Scientist: The target is a HIRAN domain-containing protein from Bacteroidota, possibly just one domain of it.

Target sequence: MNRTDFLKSIGLGAGGLILPAKGLISTKSVKIYDNYIRGLMHYDFNEIEDNIQAGDEVHLVREPTNIYDSFAIQVNRGDKRLGYIAAYENIVLANMMDAGVGLSAYISHKDLKRPAQEWLAIEVFAELVIPSQQLVDSVLAQHRADDVPDVYRLGEV

Starting minibinder: MEEILRNIKEESKVLEKILKEMKKVKKKGTATKKERKKANRLGKEFVKYWKLIVKGLAEVIAQ

Predicted complex (target, then binder):
Amino acid sequence: MNRTDFLKSIGLGAGGLILPAKGLISTKSVKIYDNYIRGLMHYDFNEIEDNIQAGDEVHLVREPTNIYDSFAIQVNRGDKRLGYIAAYENIVLANMMDAGVGLSAYISHKDLKRPAQEWLAIEVFAELVIPSQQLVDSVLAQHRADDVPDVYRLGEV
Amino acid sequence: MEEILRNIKEESKVLEKILKEMKKVKKKGTATKKERKKANRLGKEFVKYWKLIVKGLAEVIAQ
Repeated sequence: MNRTDFLKSIGLGAGGLILPAKGLISTKSVKIYDNYIRGLMHYDFNEIEDNIQAGDEVHLVREPTNIYDSFAIQVNRGDKRLGYIAAYENIVLANMMDAGVGLSAYISHKDLKRPAQEWLAIEVFAELVIPSQQLVDSVLAQHRADDVPDVYRLGEV
Repeated sequence: MEEILRNIKEESKVLEKILKEMKKVKKKGTATKKERKKANRLGKEFVKYWKLIVKGLAEVIAQ
């Protein structure tokens, strides 16, 4: 596998399509953030309010041109803007997204009986790359074979 | 090769520690300039170690 194919398999290539390496790497989905979506009253939530529920996927979009916050991250559902990740909490996420770390986000809670700041919450997960068990086992088996003394191992039987 | 896998394990521990530090600061309504600078440093450190892990995996697979 060349470097370009490897980078595509872990989501670092252009185009955005992630193709897993055949058994050589795995990913671990790790929750890295949860909080309320900021600004819900100011964008498109009222247009789709009845059509959003816990478990629904939302899409995070970097907005580095935002004049108020260069770390801004939009939270979108389809072509509708729900709001933003809280400004004081977005800096690490923005660094991750700008580096090409795969993030996914889902609505975790909806409660319209609370203040507007607490109507919708999200959870955000990072797809961290790890060596697969197949790769680990292959390396360990090769290492043990390289360490085996010559005739000593034959005497074990 | 086992050294590369061991380094990946240690680098992964650093990433987990950075994520724990991130969680400690998220419960504030505002952030000072010092706190924002610390968050940016944590983000850059996360990216540094994430890239090391990716590079290490590429090296193991290429052999």

Colleague: Every structure and outcome here reflects a computed prediction of the interface rather than a laboratory measurement.

Scientist: The first step is V47I, in the binder's second helix. How does it compare with the starting template?

Colleague: It ranks far lower. Val47 rests against the target's Asn95 and Ala99, but with isoleucine there is no reliable placement of the binder. Perhaps this spot against a target helix has no room for an extra methyl group.

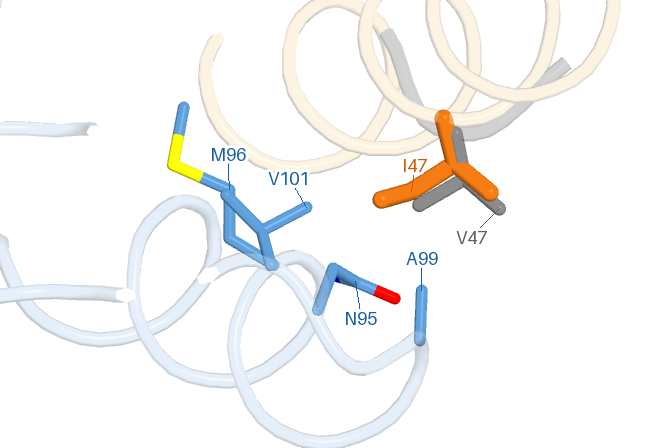
V47I near the target's Asn95, Met96, Ala99 and Val101, with the old side chain gray, the new one orange and target residues blue. These views use one predicted model apiece and draw its polar contacts as dashes; the description keeps to bonds found in a majority of the models.

Scientist: What about L57I, further along that helix?

Colleague: That scores below the template. Leu57 reaches the target's Phe6, Ile25, Val129, Ile130 and Pro131, while isoleucine loses Phe6 and Ile25. Branching closer to the backbone probably keeps it from spanning this hydrophobic patch.

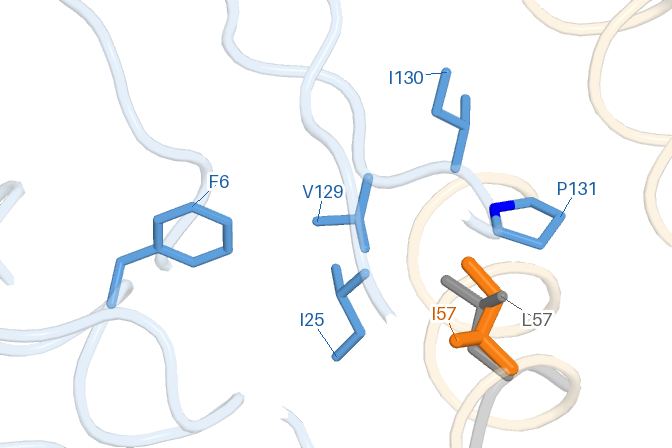
L57I with the target's Phe6, Ile25, Val129, Ile130 and Pro131.

Scientist: And K28W, in the first helix?

Colleague: The design ranks lower. The binder's Lys28 only grazes the target's Glu89. Tryptophan lies against the target's Asn35, but the binder's Ala39 comes away from target Ile91, so the bulky ring may disturb packing elsewhere.

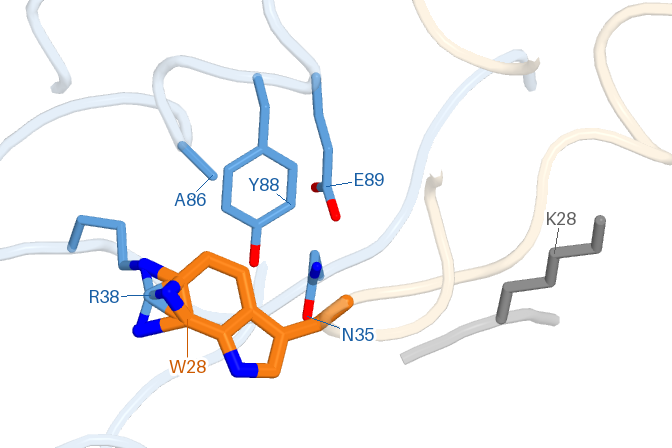
K28W near the target's Asn35, Tyr88 and Glu89, with the old binder overlaid on the new pose.

Scientist: How does K28P fare at the same position?

Colleague: Far below the template, and without a trustworthy pose. The lysine's faint contact hardly explains that. Proline lacks a backbone amide hydrogen and restricts the chain, so it may distort the end of the helix.

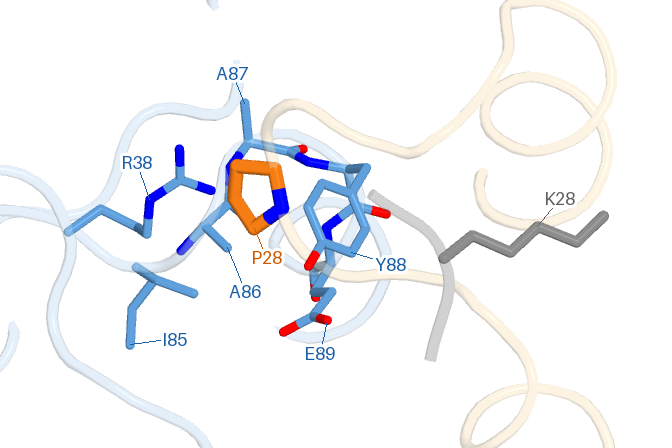
K28P overlaid on the earlier pose, near the target's Arg38, Tyr88 and Glu89.

Scientist: Next comes V47N.

Colleague: It ranks lower. Asparagine still touches the target's Ala99 and hydrogen-bonds to the backbone of Asn95. The binder's Leu15 and Trp50 also gain contacts with target Leu128, and Trp50 with Val129. Those gains don't explain the drop, but together with V47I, it suggests that this site prefers something both small and nonpolar.

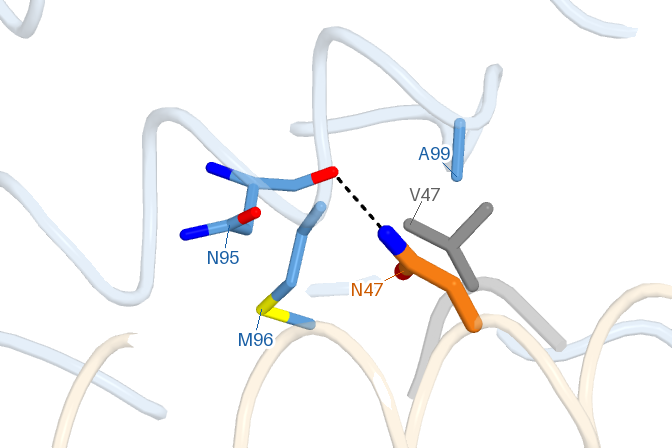
V47N with the target's Asn95, Met96 and Ala99.

Scientist: What does L5P do, early in the first helix?

Colleague: It scores far below the template. Leu5 nestles against the target's Pro131, Val136 and Val139, whereas the proline variant has no dependable pose. A disrupted helix is a likely cause, perhaps compounded by the shorter side chain.

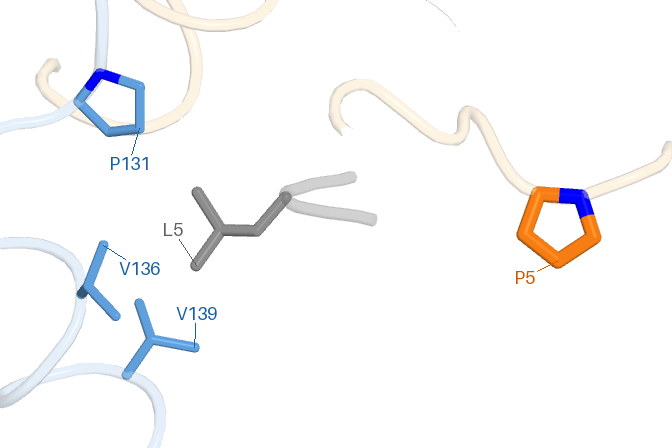
L5P overlaid on the earlier pose, with the target's Pro131, Val136 and Val139.

Scientist: And R36S, in the second helix?

Colleague: This swap ranks lower. Arg36 lies against the target's Ile91, while serine touches Tyr88 instead. The binder's Ala39 also loses Ile91, and its Leu19 loses target Ile32. Arginine's long hydrocarbon stem probably supplies packing that serine cannot.

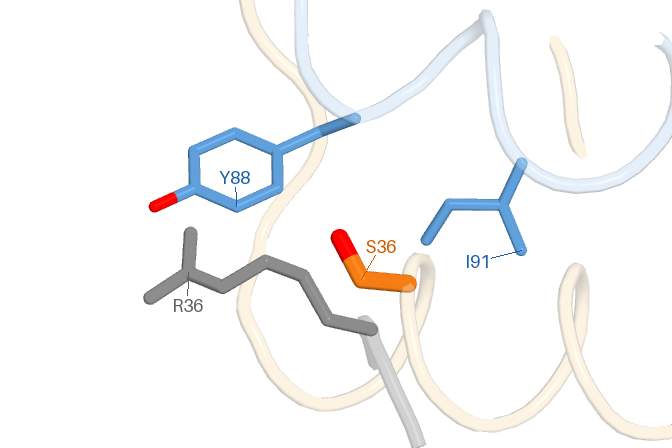
R36S with the target's Tyr88 and Ile91.

Scientist: How about L19I, in the first helix?

Colleague: It ranks far higher and becomes the template. Both side chains meet Val30 and Ile32 on a target strand. The gains are elsewhere, with the binder's Asn40 reaching target Phe71 and its Leu42 reaching Val92. Isoleucine's shape may seat the helices better, though that is an inference.

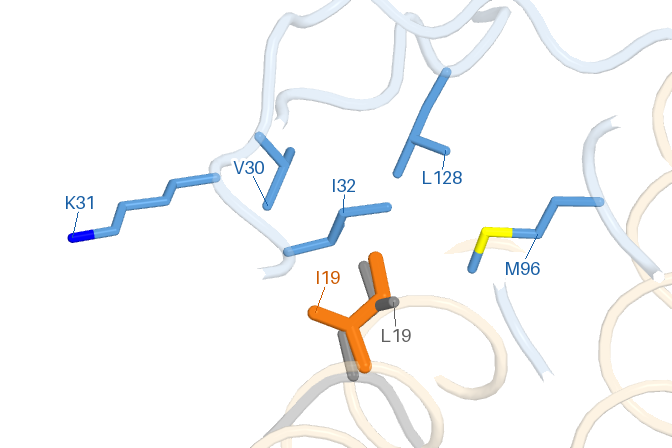
L19I with the target's Val30, Lys31, Ile32, Met96 and Leu128.

Scientist: Then M22E, a turn further along?

Colleague: That scores above the template and is carried forward with L19I. Met22 lies against the target's Ile32, Val92 and Leu93. Glutamate gives those up and sits near the target's Glu89, where like charges should repel.

Scientist: Then what accounts for the result?

Colleague: The local contacts don't, but the pose shifts. The binder's Met1 gains target Pro131 and Leu135, and its Ile8 gains Ile130. Meanwhile, binder Leu5 loses Pro131, Ile19 loses Ile32, and Glu16 loses a salt bridge to the target's Lys28. The new seating may be better overall.

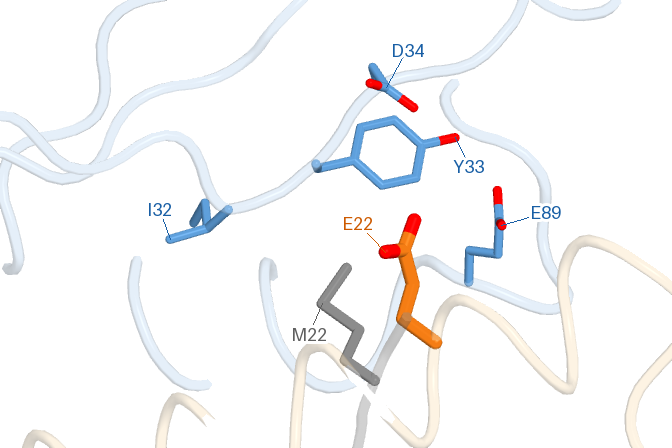
M22E near the target's Ile32, Tyr33, Asp34 and Glu89, with the old binder overlaid on the new pose.

Scientist: What happens with V54F, in the second helix?

Colleague: It ranks about level, so valine stays. Val54 touches the target's Phe6, and phenylalanine extends to Leu7, Ile10, Leu12 and Val129 as well. The binder's Leu5 also regains target Pro131. The ring evidently fits, but wider hydrophobic contact brings no predicted advantage.

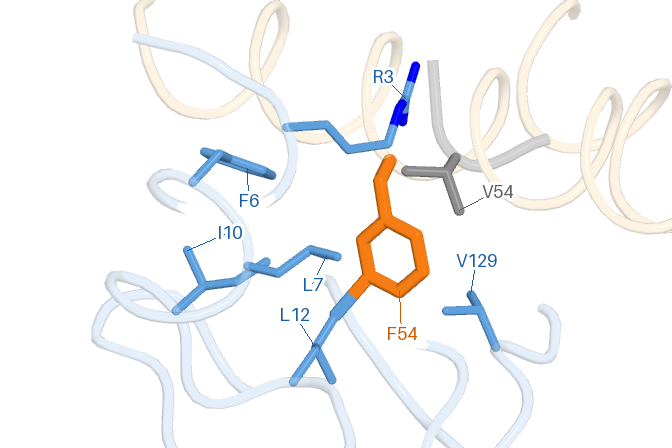
V54F with the target's Phe6, Leu7, Ile10, Leu12 and Val129.

Scientist: And E11R, in the first helix?

Colleague: The ranking is essentially unchanged, as is the template. Glu11 just brushes the target's Leu128. Arginine lies against it and hydrogen-bonds to the backbone of Val129, while the binder's Val54 picks up target Ile10. The new bond may merely replace one to water.

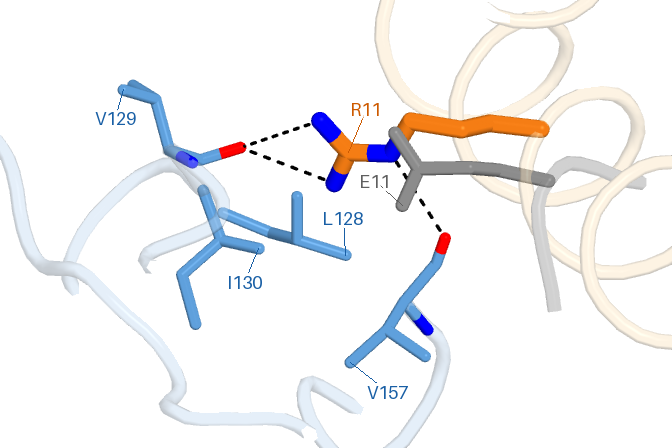
E11R with the target's Leu128, Val129 and Ile130.

Scientist: Where does L5F land?

Colleague: About even with the template, which keeps leucine. In this pose Leu5 only skims the target's Pro131, and phenylalanine makes fuller contact. The binder's Val54 gains target Val129, but its Ala58 loses Phe6. Tolerance of a ring here fits the idea that proline's trouble lies in the backbone.

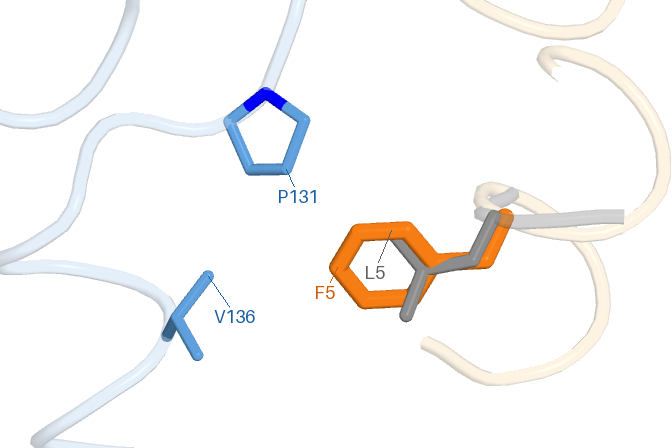
L5F with the target's Pro131 and Val136.

Scientist: What about E22Q?

Colleague: It scores much the same, so glutamate remains. Glutamine removes the like-charge pairing with the target's Glu89 and only lightly touches it, Ile32, Tyr33 and Val92. The binder's Lys26 loses its salt bridge to Glu89. Since the neutral side chain does as well, the gain from M22E probably doesn't depend on negative charge.

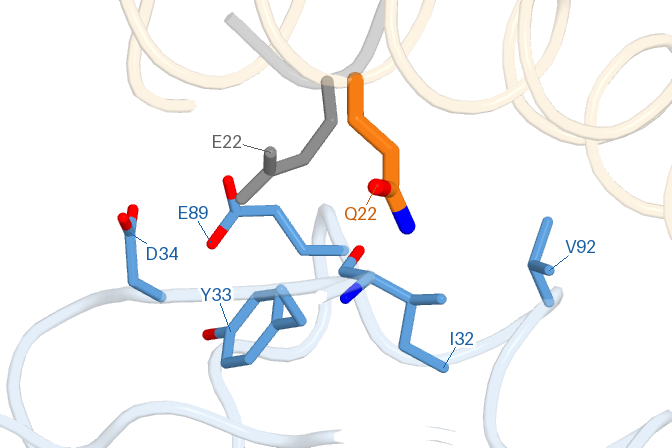
E22Q with the target's Ile32, Tyr33, Glu89 and Val92.

Scientist: And M1I, at the binder's tip?

Colleague: That ranks lower. Met1 touches the target's Pro131, Leu135, Val136 and Val139. Isoleucine loses Val136, and the salt bridge from binder Lys26 to target Glu89 also goes. Methionine's longer, flexible chain probably follows this surface better.

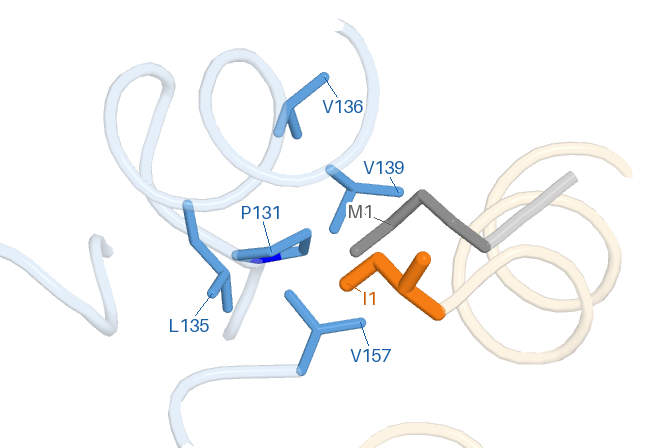
M1I with the target's Pro131, Leu135, Val136 and Val139.

Scientist: How does E11W compare?

Colleague: It scores far below the template. Glutamate's glancing contact with target Leu128 gives way to tryptophan against Ile130, and the pose moves. The binder's Ile8 loses Ile130, its Met1 loses Pro131, and its Glu22 leaves Glu89. Binder Asn40 and Ile61 gain the target's Phe71 and Leu19, respectively, apparently without compensating. A rigid ring may crowd a spot where flexible arginine fits.

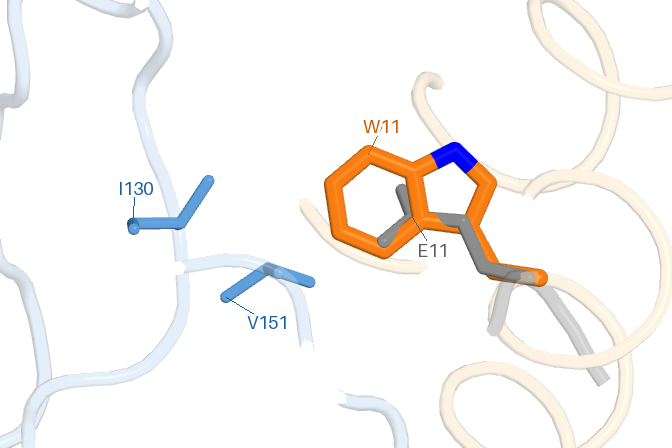
E11W near the target's Ile130 and Val151, with the old binder overlaid on the new pose.

Scientist: What about K26Q, late in the first helix?

Colleague: It ranks roughly level, and lysine stays. Lys26 forms salt bridges with the target's Asp34 and Glu89 and hydrogen-bonds to the backbone of Asp34. Glutamine keeps that hydrogen bond and rests against Glu89, so the positive charge appears dispensable.

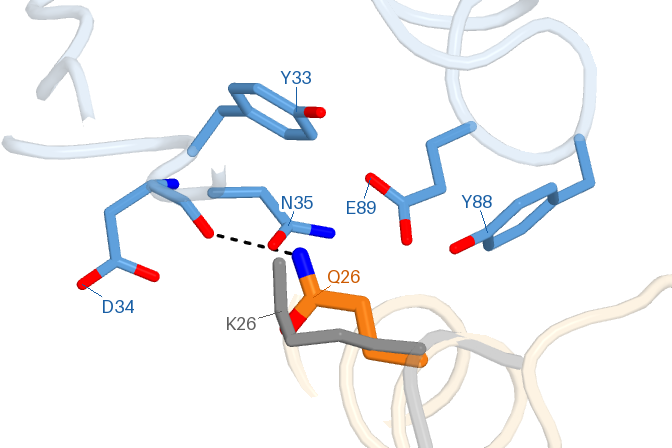
K26Q with the target's Tyr33, Asp34, Asn35 and Glu89.

Scientist: And V25I, next door?

Colleague: The design scores about the same, leaving the template as it is. Both side chains lean on the target's Tyr88, so the extra methyl finds no new partner. The binder's Lys26 loses its salt bridge to target Glu89, with no evident cost.

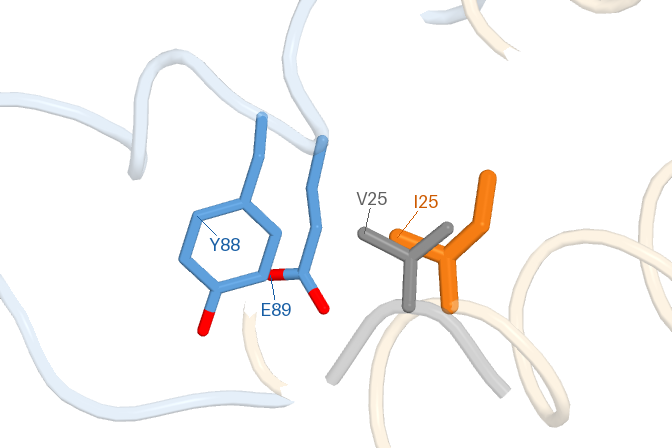
V25I with the target's Tyr88 and Glu89.

Scientist: What does V60I do, near the end of the second helix?

Colleague: It ranks alongside the template, so valine is kept. Either residue contacts the target's Leu135, suggesting room for both. The binder's Glu22 and Lys26 lose their charge interactions with target Glu89, one repulsive and one attractive.

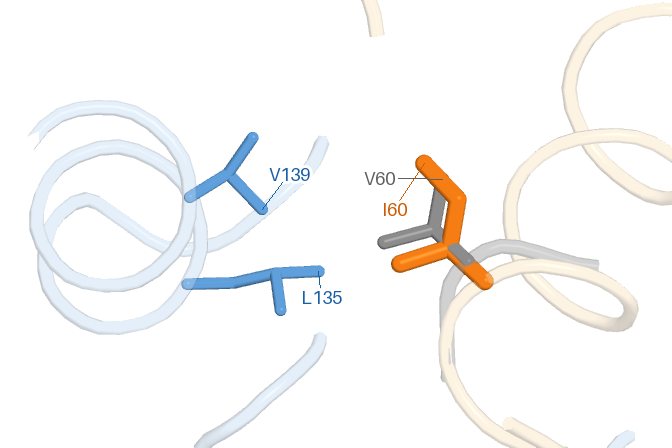
V60I with the target's Leu135 and Val139.

Scientist: Which design comes out best overall?

Colleague: The one carrying L19I and M22E. It ranks far above the start, and its interface is predicted with confidence.

Final sequence: MEEILRNIKEESKVLEKIIKEEKKVKKKGTATKKERKKANRLGKEFVKYWKLIVKGLAEVIAQ

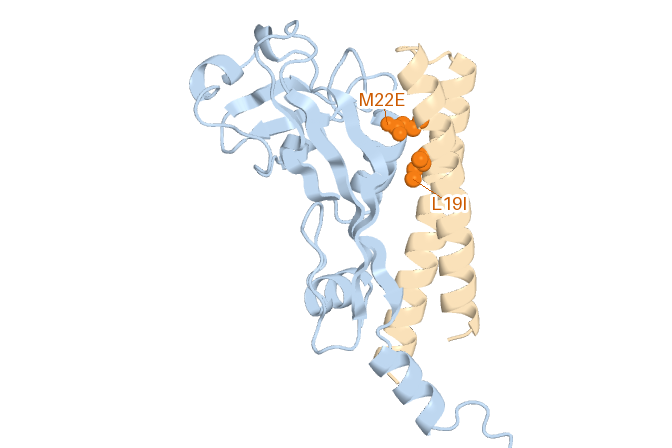
The final complex, with the target pale blue, the binder pale orange and the side chains changed from the start as orange spheres.

Scientist: So what does this target want from a binder?

Colleague: The predictions favor hydrophobic side chains of the right shape. Binder Leu57 spans the target's Phe6, Ile25 and Val129 through Pro131, and Met1 covers Pro131, Leu135, Val136 and Val139. Isoleucine ranks lower at both positions, yet is strongly favored over leucine at binder position 19.

Against the target helix running from Ile91 to Ala99, the predictions favor small, nonpolar Val47 and long Arg36. The binder's Ala39, Asn40 and Phe46 also line that helix, with Trp50 just beyond it and Ile61 by target Phe6, though these are untested.

Binder position 22 does better with a polar side chain than with methionine, and neither it nor position 26 seems to need a charge. Larger side chains at binder positions 5, 25, 54 and 60 are tolerated without predicted benefit. The swaps to avoid include proline at helical positions 5 and 28, tryptophan at 11 and 28, serine at 36, and added bulk or polarity at 47.